Side-chain edits in a minibinder against a Thermotogota NADH-quinone oxidoreductase

The target was NADH-quinone oxidoreductase from Thermotogota, possibly a single domain of it.

Target sequence: MSPEDREREFLDDLKEKIKILSAKKRRIYFRVEPENIVEVAGYLFEKGLRLSTISALENYEGFELVYHFSDDGTGKYYCPKVFVPIDDPKVPTIANIIAGAKWIEREIGELFGLTFVKHPSPKPLLLEDNPEIPKTPLRVKRREHE

Starting binder sequence: QDDPLDEEEIKAIVSQAQKRLELLEKKLGGNKDFIDKAYKLLRQFIKDAKNNPDPDHFFASQDFFNSQLEYLAKQ

Here is the predicted structure of the unmutated complex.
Amino acid sequence: MSPEDREREFLDDLKEKIKILSAKKRRIYFRVEPENIVEVAGYLFEKGLRLSTISALENYEGFELVYHFSDDGTGKYYCPKVFVPIDDPKVPTIANIIAGAKWIEREIGELFGLTFVKHPSPKPLLLEDNPEIPKTPLRVKRREHE
Amino acid sequence: QDDPLDEEEIKAIVSQAQKRLELLEKKLGGNKDFIDKAYKLLRQFIKDAKNNPDPDHFFASQDFFNSQLEYLAKQ
Repeated sequence: MSPEDREREFLDDLKEKIKILSAKKRRIYFRVEPENIVEVAGYLFEKGLRLSTISALENYEGFELVYHFSDDGTGKYYCPKVFVPIDDPKVPTIANIIAGAKWIEREIGELFGLTFVKHPSPKPLLLEDNPEIPKTPLRVKRREHE
Repeated sequence: QDDPLDEEEIKAIVSQAQKRLELLEKKLGGNKDFIDKAYKLLRQFIKDAKNNPDPDHFFASQDFFNSQLEYLAKQ
């Protein structure tokens, strides 16, 4: 399956739950309502995409969450964007279906005061092992620091 | 290679890293050695992000920064 055919399949399957924001050669961003993020992230994960990170940016109205899913076989990224209002800062956790989200959701929750609803490990960030170990480890680090 | 991260995305992720250091500084108090080392890691992450905004590289640099910071915080 070509990268383009694979992308089309994903967008078609998700079309009722996403709105395309930006589509670049290797990156596509789409709006997802908070109540749909678990289903959308679960779909991408079951298709073999890897969660690389979640980023959060605060503005005067709330928080913009960006989930970065990597399709390592094609080199494409699929990035749900979820907006969380400042006056009700709650979003469903995806950590019950994607264990790799557990650490980063706790970090974002602590840093920004967000609640990841039904998170499996609500303990403070600094008292738990970091689950994130780079898959392209020391070579990438050396190249960057040299 | 192609489709480097937007400046806005880099800014958001760097800002997140900066906020993390600010929180750690409050929790760890006056541990100046930790704070100095943590800000050196942050500066290196920012430098790496500026030099190569390729998504694969950027996220690997973020992972390195995060795990090194956690290692320092557990000392």

Binding was never measured; all structures and outcomes described here are computed predictions.

The first design carried E25T in helix 1 of the binder, where Glu25 had no steady contact with the target. Incorporating it was not predicted to alter affinity, and the starting sequence remained the reference. Thr25 made no steady contact either, which probably explains the indifference, although the pose shifted.

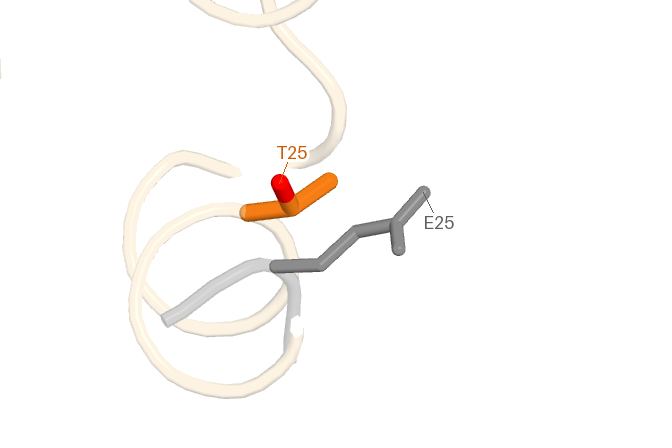
E25T, with no target residue near enough to draw; close-ups show the old side chain in gray, the new one in orange and target residues in blue. Dashes in these pictures mark polar contacts in a single prediction; the text follows the consensus of the predictions, so the two can differ.

D3E changed the binder's N-terminal loop, where Asp3 lay against target Lys24, Lys25 and Arg26 and hydrogen-bonded to the backbone of the latter two. According to the structural model, the edit decreased binding. Glu3 touched only Lys24, the pose moved, and the salt bridges from binder Asp2 and Glu9 to target Lys25 and Arg27 were lost. With charge unchanged, the extra methylene probably put the carboxylate out of register with the target backbone.

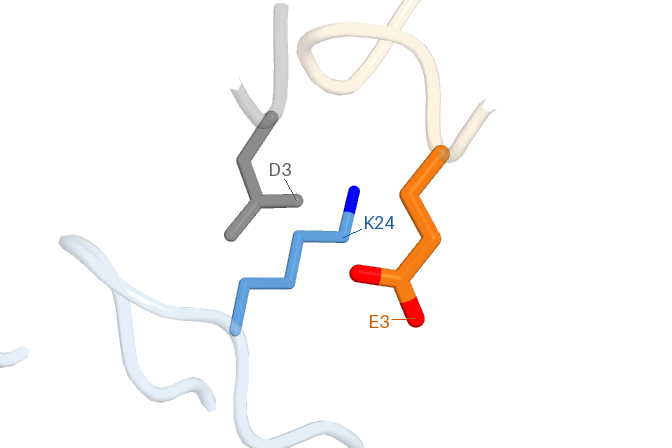
D3E beside target Lys24, with the old binder laid onto the new pose.

I13V, Q16E, D56L and F59R were examined together. In helix 1, Ile13 had touched target Ser55 and Gln16 had hydrogen-bonded to the backbone of target Ala56. In helix 3, Asp56 had bonded to target Arg26 and Tyr77, and Phe59 had rested on target Ser52, Thr53, His68 and Tyr77. Predicted binding was greatly diminished, and the complex could not be modelled reliably. Removing polar bonds and aromatic packing at once may have been too much, but no single edit could be blamed.

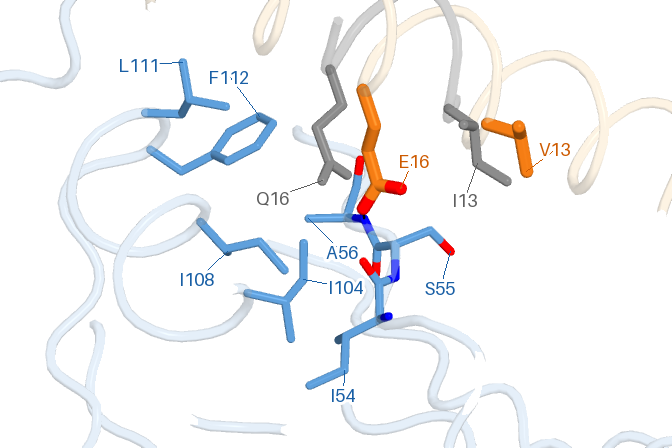
Q16E and I13V, with target Ile54, Ser55, Ala56, Leu111 and Phe112 among the residues drawn.

I13F placed an aromatic ring where Ile13 had touched target Ser55. Incorporating it left predicted affinity about the same, and it was not kept. Phe13 additionally reached target Thr53 and His68, but binder Leu5, Leu23 and Gln62 each lost packing, so gains and losses may have cancelled.

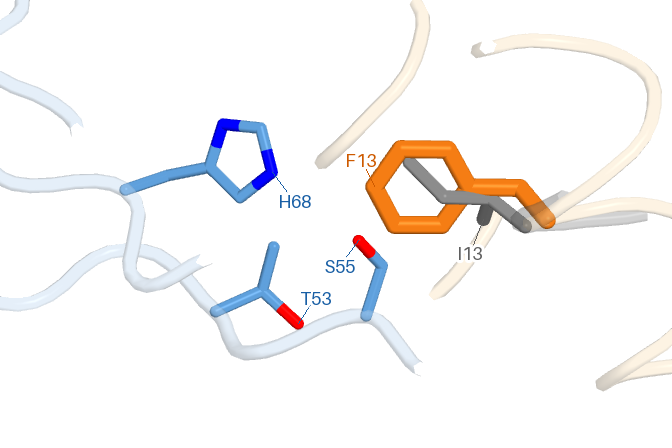
I13F with target Thr53, Ser55 and His68.

F59M replaced the ring that sat on the target's strand residues Ser52, Thr53, His68 and Tyr77. In the structural model, binding decreased. Met59 held Thr53 and His68 but not Ser52 or Tyr77, and the pose shifted. A slender, flexible side chain probably covered this surface less well than a flat ring.

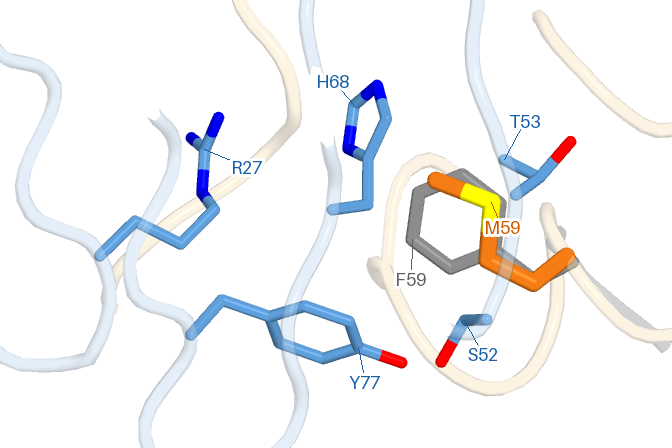
F59M with target Arg27, Ser52, Thr53, His68 and Tyr77.

The next design combined L23K in helix 1 with D63H, F64E and E70Y in helix 3. Leu23 had touched target Glu110 and Leu111, Asp63 had grazed target Ser52, and Phe64 and Glu70 had lacked steady contacts. Predicted binding was enhanced, and this design became the reference. In a shifted pose, Lys23 kept the leucine's partners, His63 met target Pro134 and Leu138, and Tyr70 lay on target Leu127, Asn130 and Ile133, while Glu64 stayed clear. New packing on this stretch of the target plausibly helped, though the edits were not tested separately.

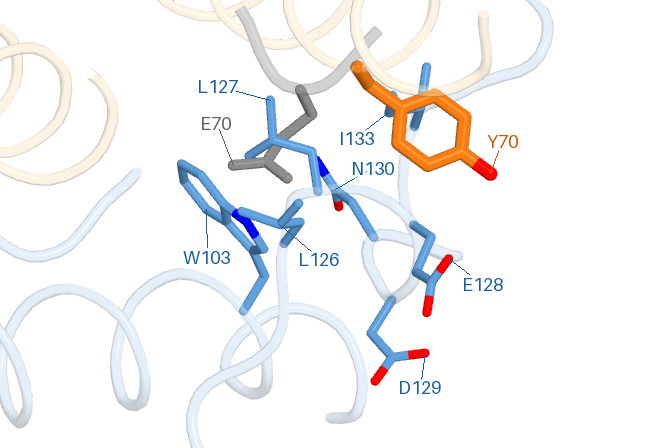
E70Y with target Trp103, Leu126 through Asn130, and Ile133.

L5Y enlarged a binder loop residue that leaned on target Arg27. Incorporating it was predicted to reduce affinity. Tyr5 still touched Arg27, and some contacts formed elsewhere, but binder Ile13, Gln62 and Asn66 lost their hold on target Ser55, Thr53 and Trp103, respectively. Accommodating the ring may have disturbed the wider interface.

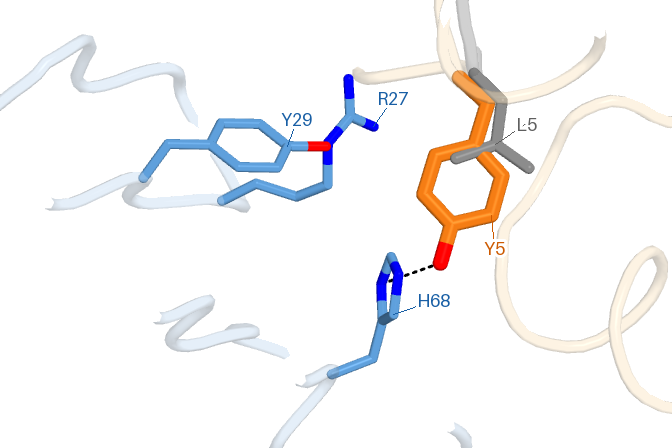
L5Y with target Arg27, Tyr29 and His68.

D54R reversed the charge of a loop residue just before helix 3, which had formed a salt bridge with target Arg26. According to the model, binding decreased. Arg54 found no steady partner, the pose shifted, and binder Asp2 and Asp3 lost contacts with target Lys25 and Arg27. Repulsion from this basic patch was a likely cause.

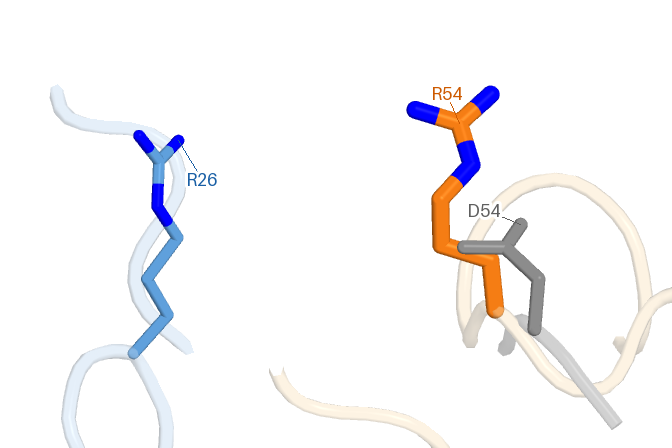
D54R with target Arg26.

E9T was examined in helix 1, where Glu9 had formed a salt bridge with target Arg27 and both touched and hydrogen-bonded to target Tyr29. Predicted binding was enhanced, making this design the reference. Thr9 gave up those contacts and settled against target His68, while binder Asp6 traded its salt bridge with target Lys24 for a hydrogen bond to Tyr29. A shorter side chain may have fitted better against the strands.

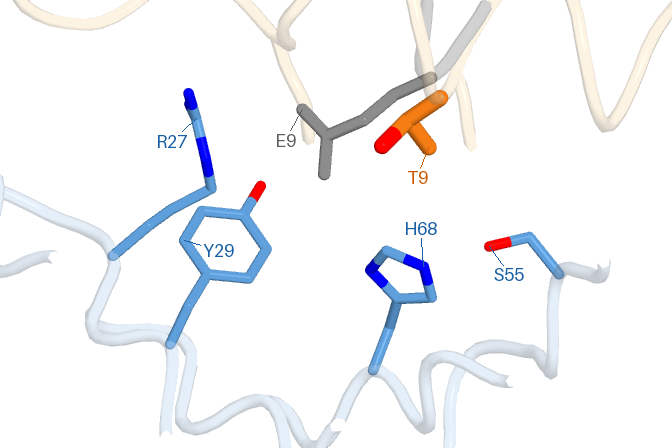
E9T with target Arg27, Tyr29, Ser55 and His68.

T9D returned an acid to this position, replacing the threonine that touched target His68. Incorporating it made little difference to predicted affinity, so Thr9 stayed. Asp9 kept His68 and recovered the bonds to target Arg27 and Tyr29. Since threonine and aspartate fared alike and glutamate less well, length seemed to matter more than charge.

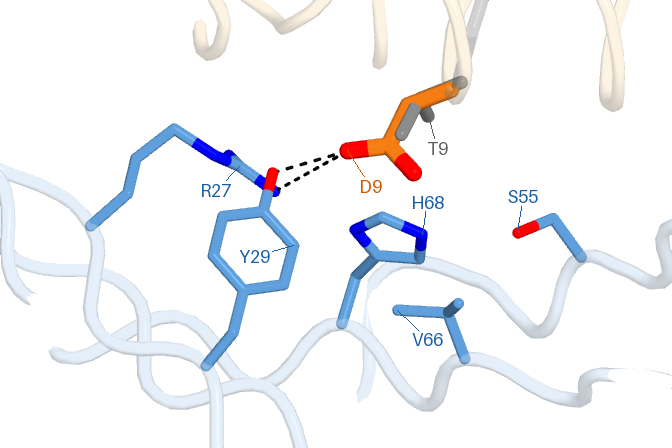
T9D with target Arg27, Tyr29, Ser55, Val66 and His68.

P55F altered the start of helix 3, where Pro55 rested on target Tyr77. According to the model, binding decreased sharply. Phe55 kept Tyr77 and reached target Arg27, but the pose moved and binder Asp3 lost its hydrogen bond to the Arg27 backbone. The ring may have crowded the binder's N-terminal loop, and proline's rigidity may also have been missed.

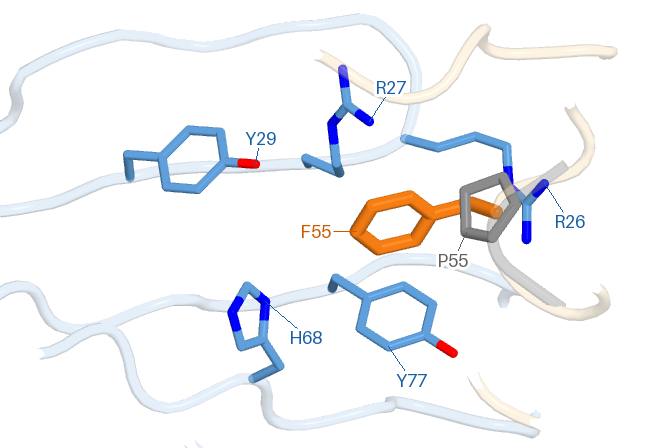
P55F with target Arg26, Arg27, Tyr29, His68 and Tyr77.

L5K, Q16K, K19R and K74P were examined as a set. Leu5 had touched target Arg27, and Gln16 had lain on target Ser55 and Phe112 while bonding to the Ala56 backbone. Lys19 had rested on target Leu111 and Phe112, and Lys74 had only brushed target Leu127. Predicted binding was severely diminished, with no trustworthy pose. A positive charge beside Arg27 and loss of the glutamine's backbone bond were possible causes, but neither was isolated.

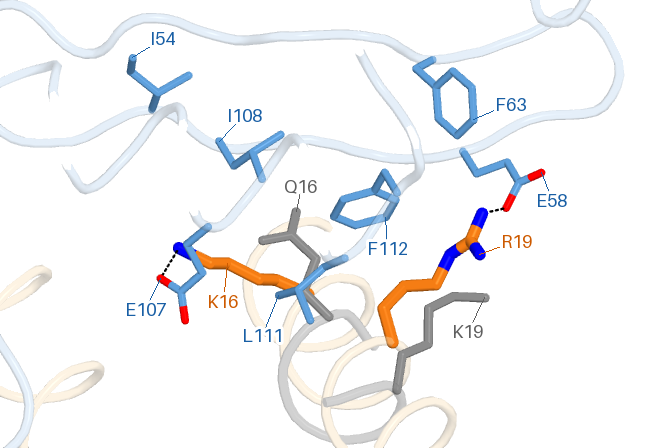
Q16K and K19R, with target Ile54, Glu58, Glu107, Leu111 and Phe112 among the residues drawn.

K19V shortened the helix 1 side chain that lay across target Leu111 and Phe112. Incorporating it was predicted to reduce affinity. Val19 reached only Leu111, and the pose shifted. Lysine's long aliphatic stem probably covered this hydrophobic patch better, and valine is also less suited to a helix.

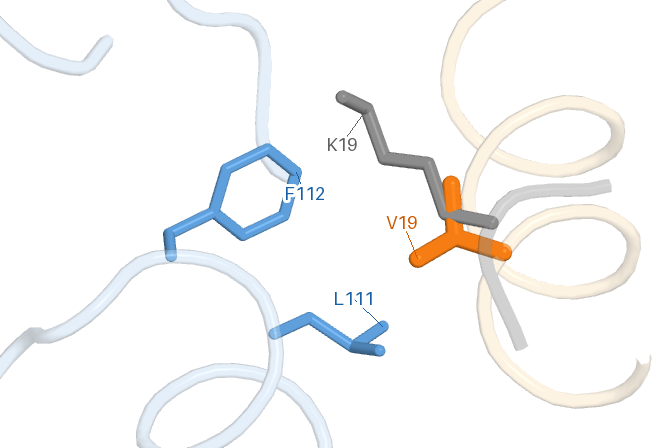
K19V with target Leu111 and Phe112.

S15N changed a helix 1 residue with no steady target contact. According to the model, binding increased, and the design became the reference. Asn15 only grazed target Phe112, while binder Arg20 and Lys23 gained packing on target Leu111. The benefit may have come from a subtle reseating of the helix, as the direct contact explained little.

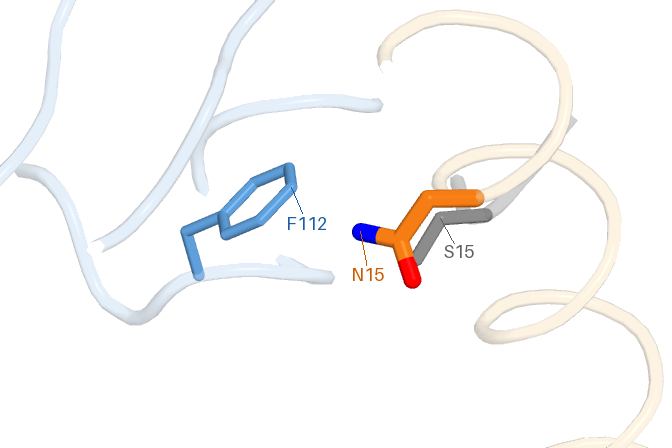
S15N with target Phe112.

L24M, P55I, F59Y and Y71A were examined next. Leu24 had touched target Leu126, Pro55 target Tyr77, and Tyr71 target Thr136, while Phe59 had covered target Ser52, Thr53, His68 and Tyr77. Predicted binding was greatly diminished. Met24 moved to target Leu127, Ile55 added target Arg27, Tyr59 kept the ring's contacts and hydrogen-bonded to His68, and Ala71 lost touch. The result echoed P55F, but the other edits could also have contributed.

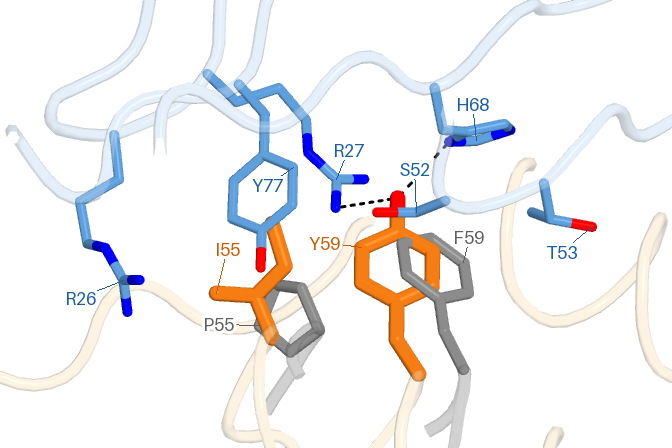
F59Y and P55I with target Arg26, Arg27, Ser52, Thr53, His68 and Tyr77.

Another design combined D3E, P55D, S67W and K74Y. Asp3 had bonded to target Arg26 and Arg27, Pro55 had rested on target Tyr77, Ser67 had skimmed target Ile133 and Pro134, and Lys74 had lacked a steady partner. Incorporating these edits was predicted to reduce affinity greatly. Asp55 formed salt bridges with both arginines and Tyr74 reached target Leu126, Pro131 and Ile133, while Trp67 made no steady contact. However, the pose shifted, Glu3 lost Arg27, and binder Asp2, Arg20 and Asp54 lost salt bridges. The edits at positions 3 and 55 were plausible causes, since changing either position alone had been unfavorable.

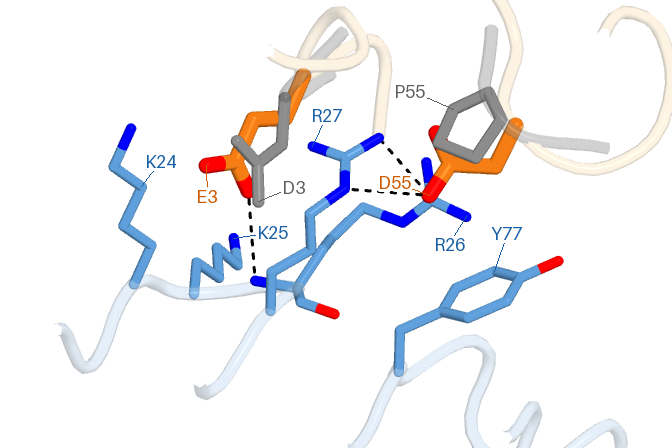
D3E and P55D with target Lys24, Lys25, Arg26, Arg27 and Tyr77.

K11Y replaced a helix 1 lysine that had no steady target contact. In the model, binding was essentially unaffected, and the edit was not kept. Tyr11 touched target Leu57, but binder Lys23 lost its packing on target Leu111, perhaps offsetting the gain.

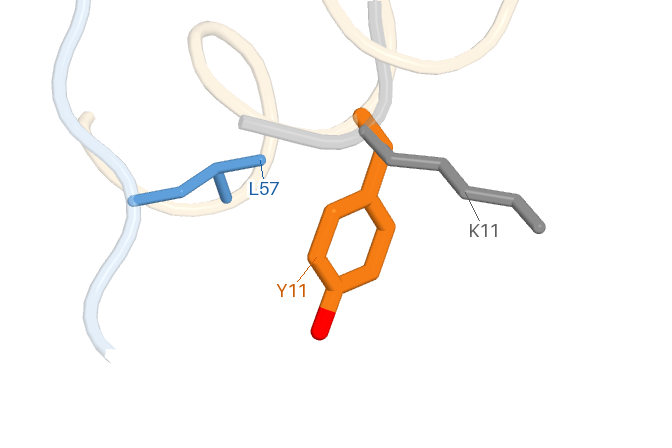
K11Y with target Leu57.

The best design overall was therefore the reference established by S15N, which also carried E9T, L23K, D63H, F64E and E70Y. It had a confidently modelled interface and was predicted to bind far better than the starting binder.

Final binder sequence: QDDPLDEETIKAIVNQAQKRLEKLEKKLGGNKDFIDKAYKLLRQFIKDAKNNPDPDHFFASQHEFNSQLYYLAKQ

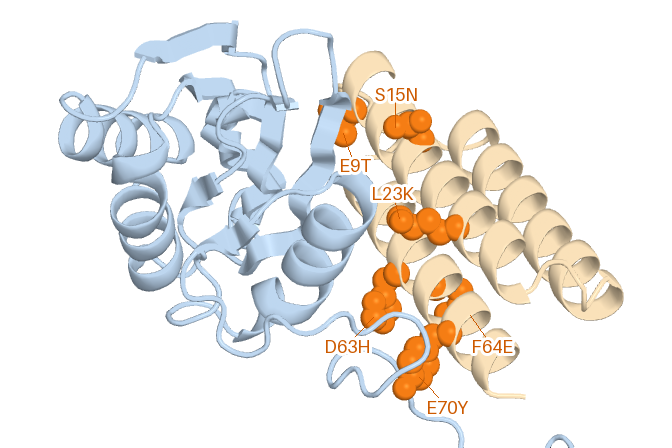
The final complex, with the target in pale blue, the binder in pale orange and side chains differing from the start as orange spheres.

Taken together, the predictions favored acidic binder residues facing the target's basic Lys25 to Arg27 stretch. These were Asp2, Asp3, Asp54 and Asp56, with the short side chain preferred at position 3. Against the target's strands, they favored Leu5 on Arg27, a short threonine or aspartate at position 9 near His68, Pro55 on Tyr77, and the flat ring of Phe59 across Ser52, Thr53, His68 and Tyr77. Binder Gln16 supplied a hydrogen bond to the target's Ala56 backbone, though it was never edited alone.

On the target's helical patch from Glu107 to Phe112, the favored design placed long, basic side chains at binder positions 19, 20 and 23, able to pack on hydrophobic residues near acidic ones. Binder Asn15 helped for less obvious reasons, and Tyr70 extended the interface to target Asn130 and Ile133, although its own contribution was not isolated. The predictions disfavored replacing binder Pro55, lengthening Asp3, putting a positive charge at position 54 or a bulky ring at position 5, shortening Lys19, and removing the ring of Phe59. Extra contacts alone, as at binder positions 11 and 13, brought no predicted gain when others were lost.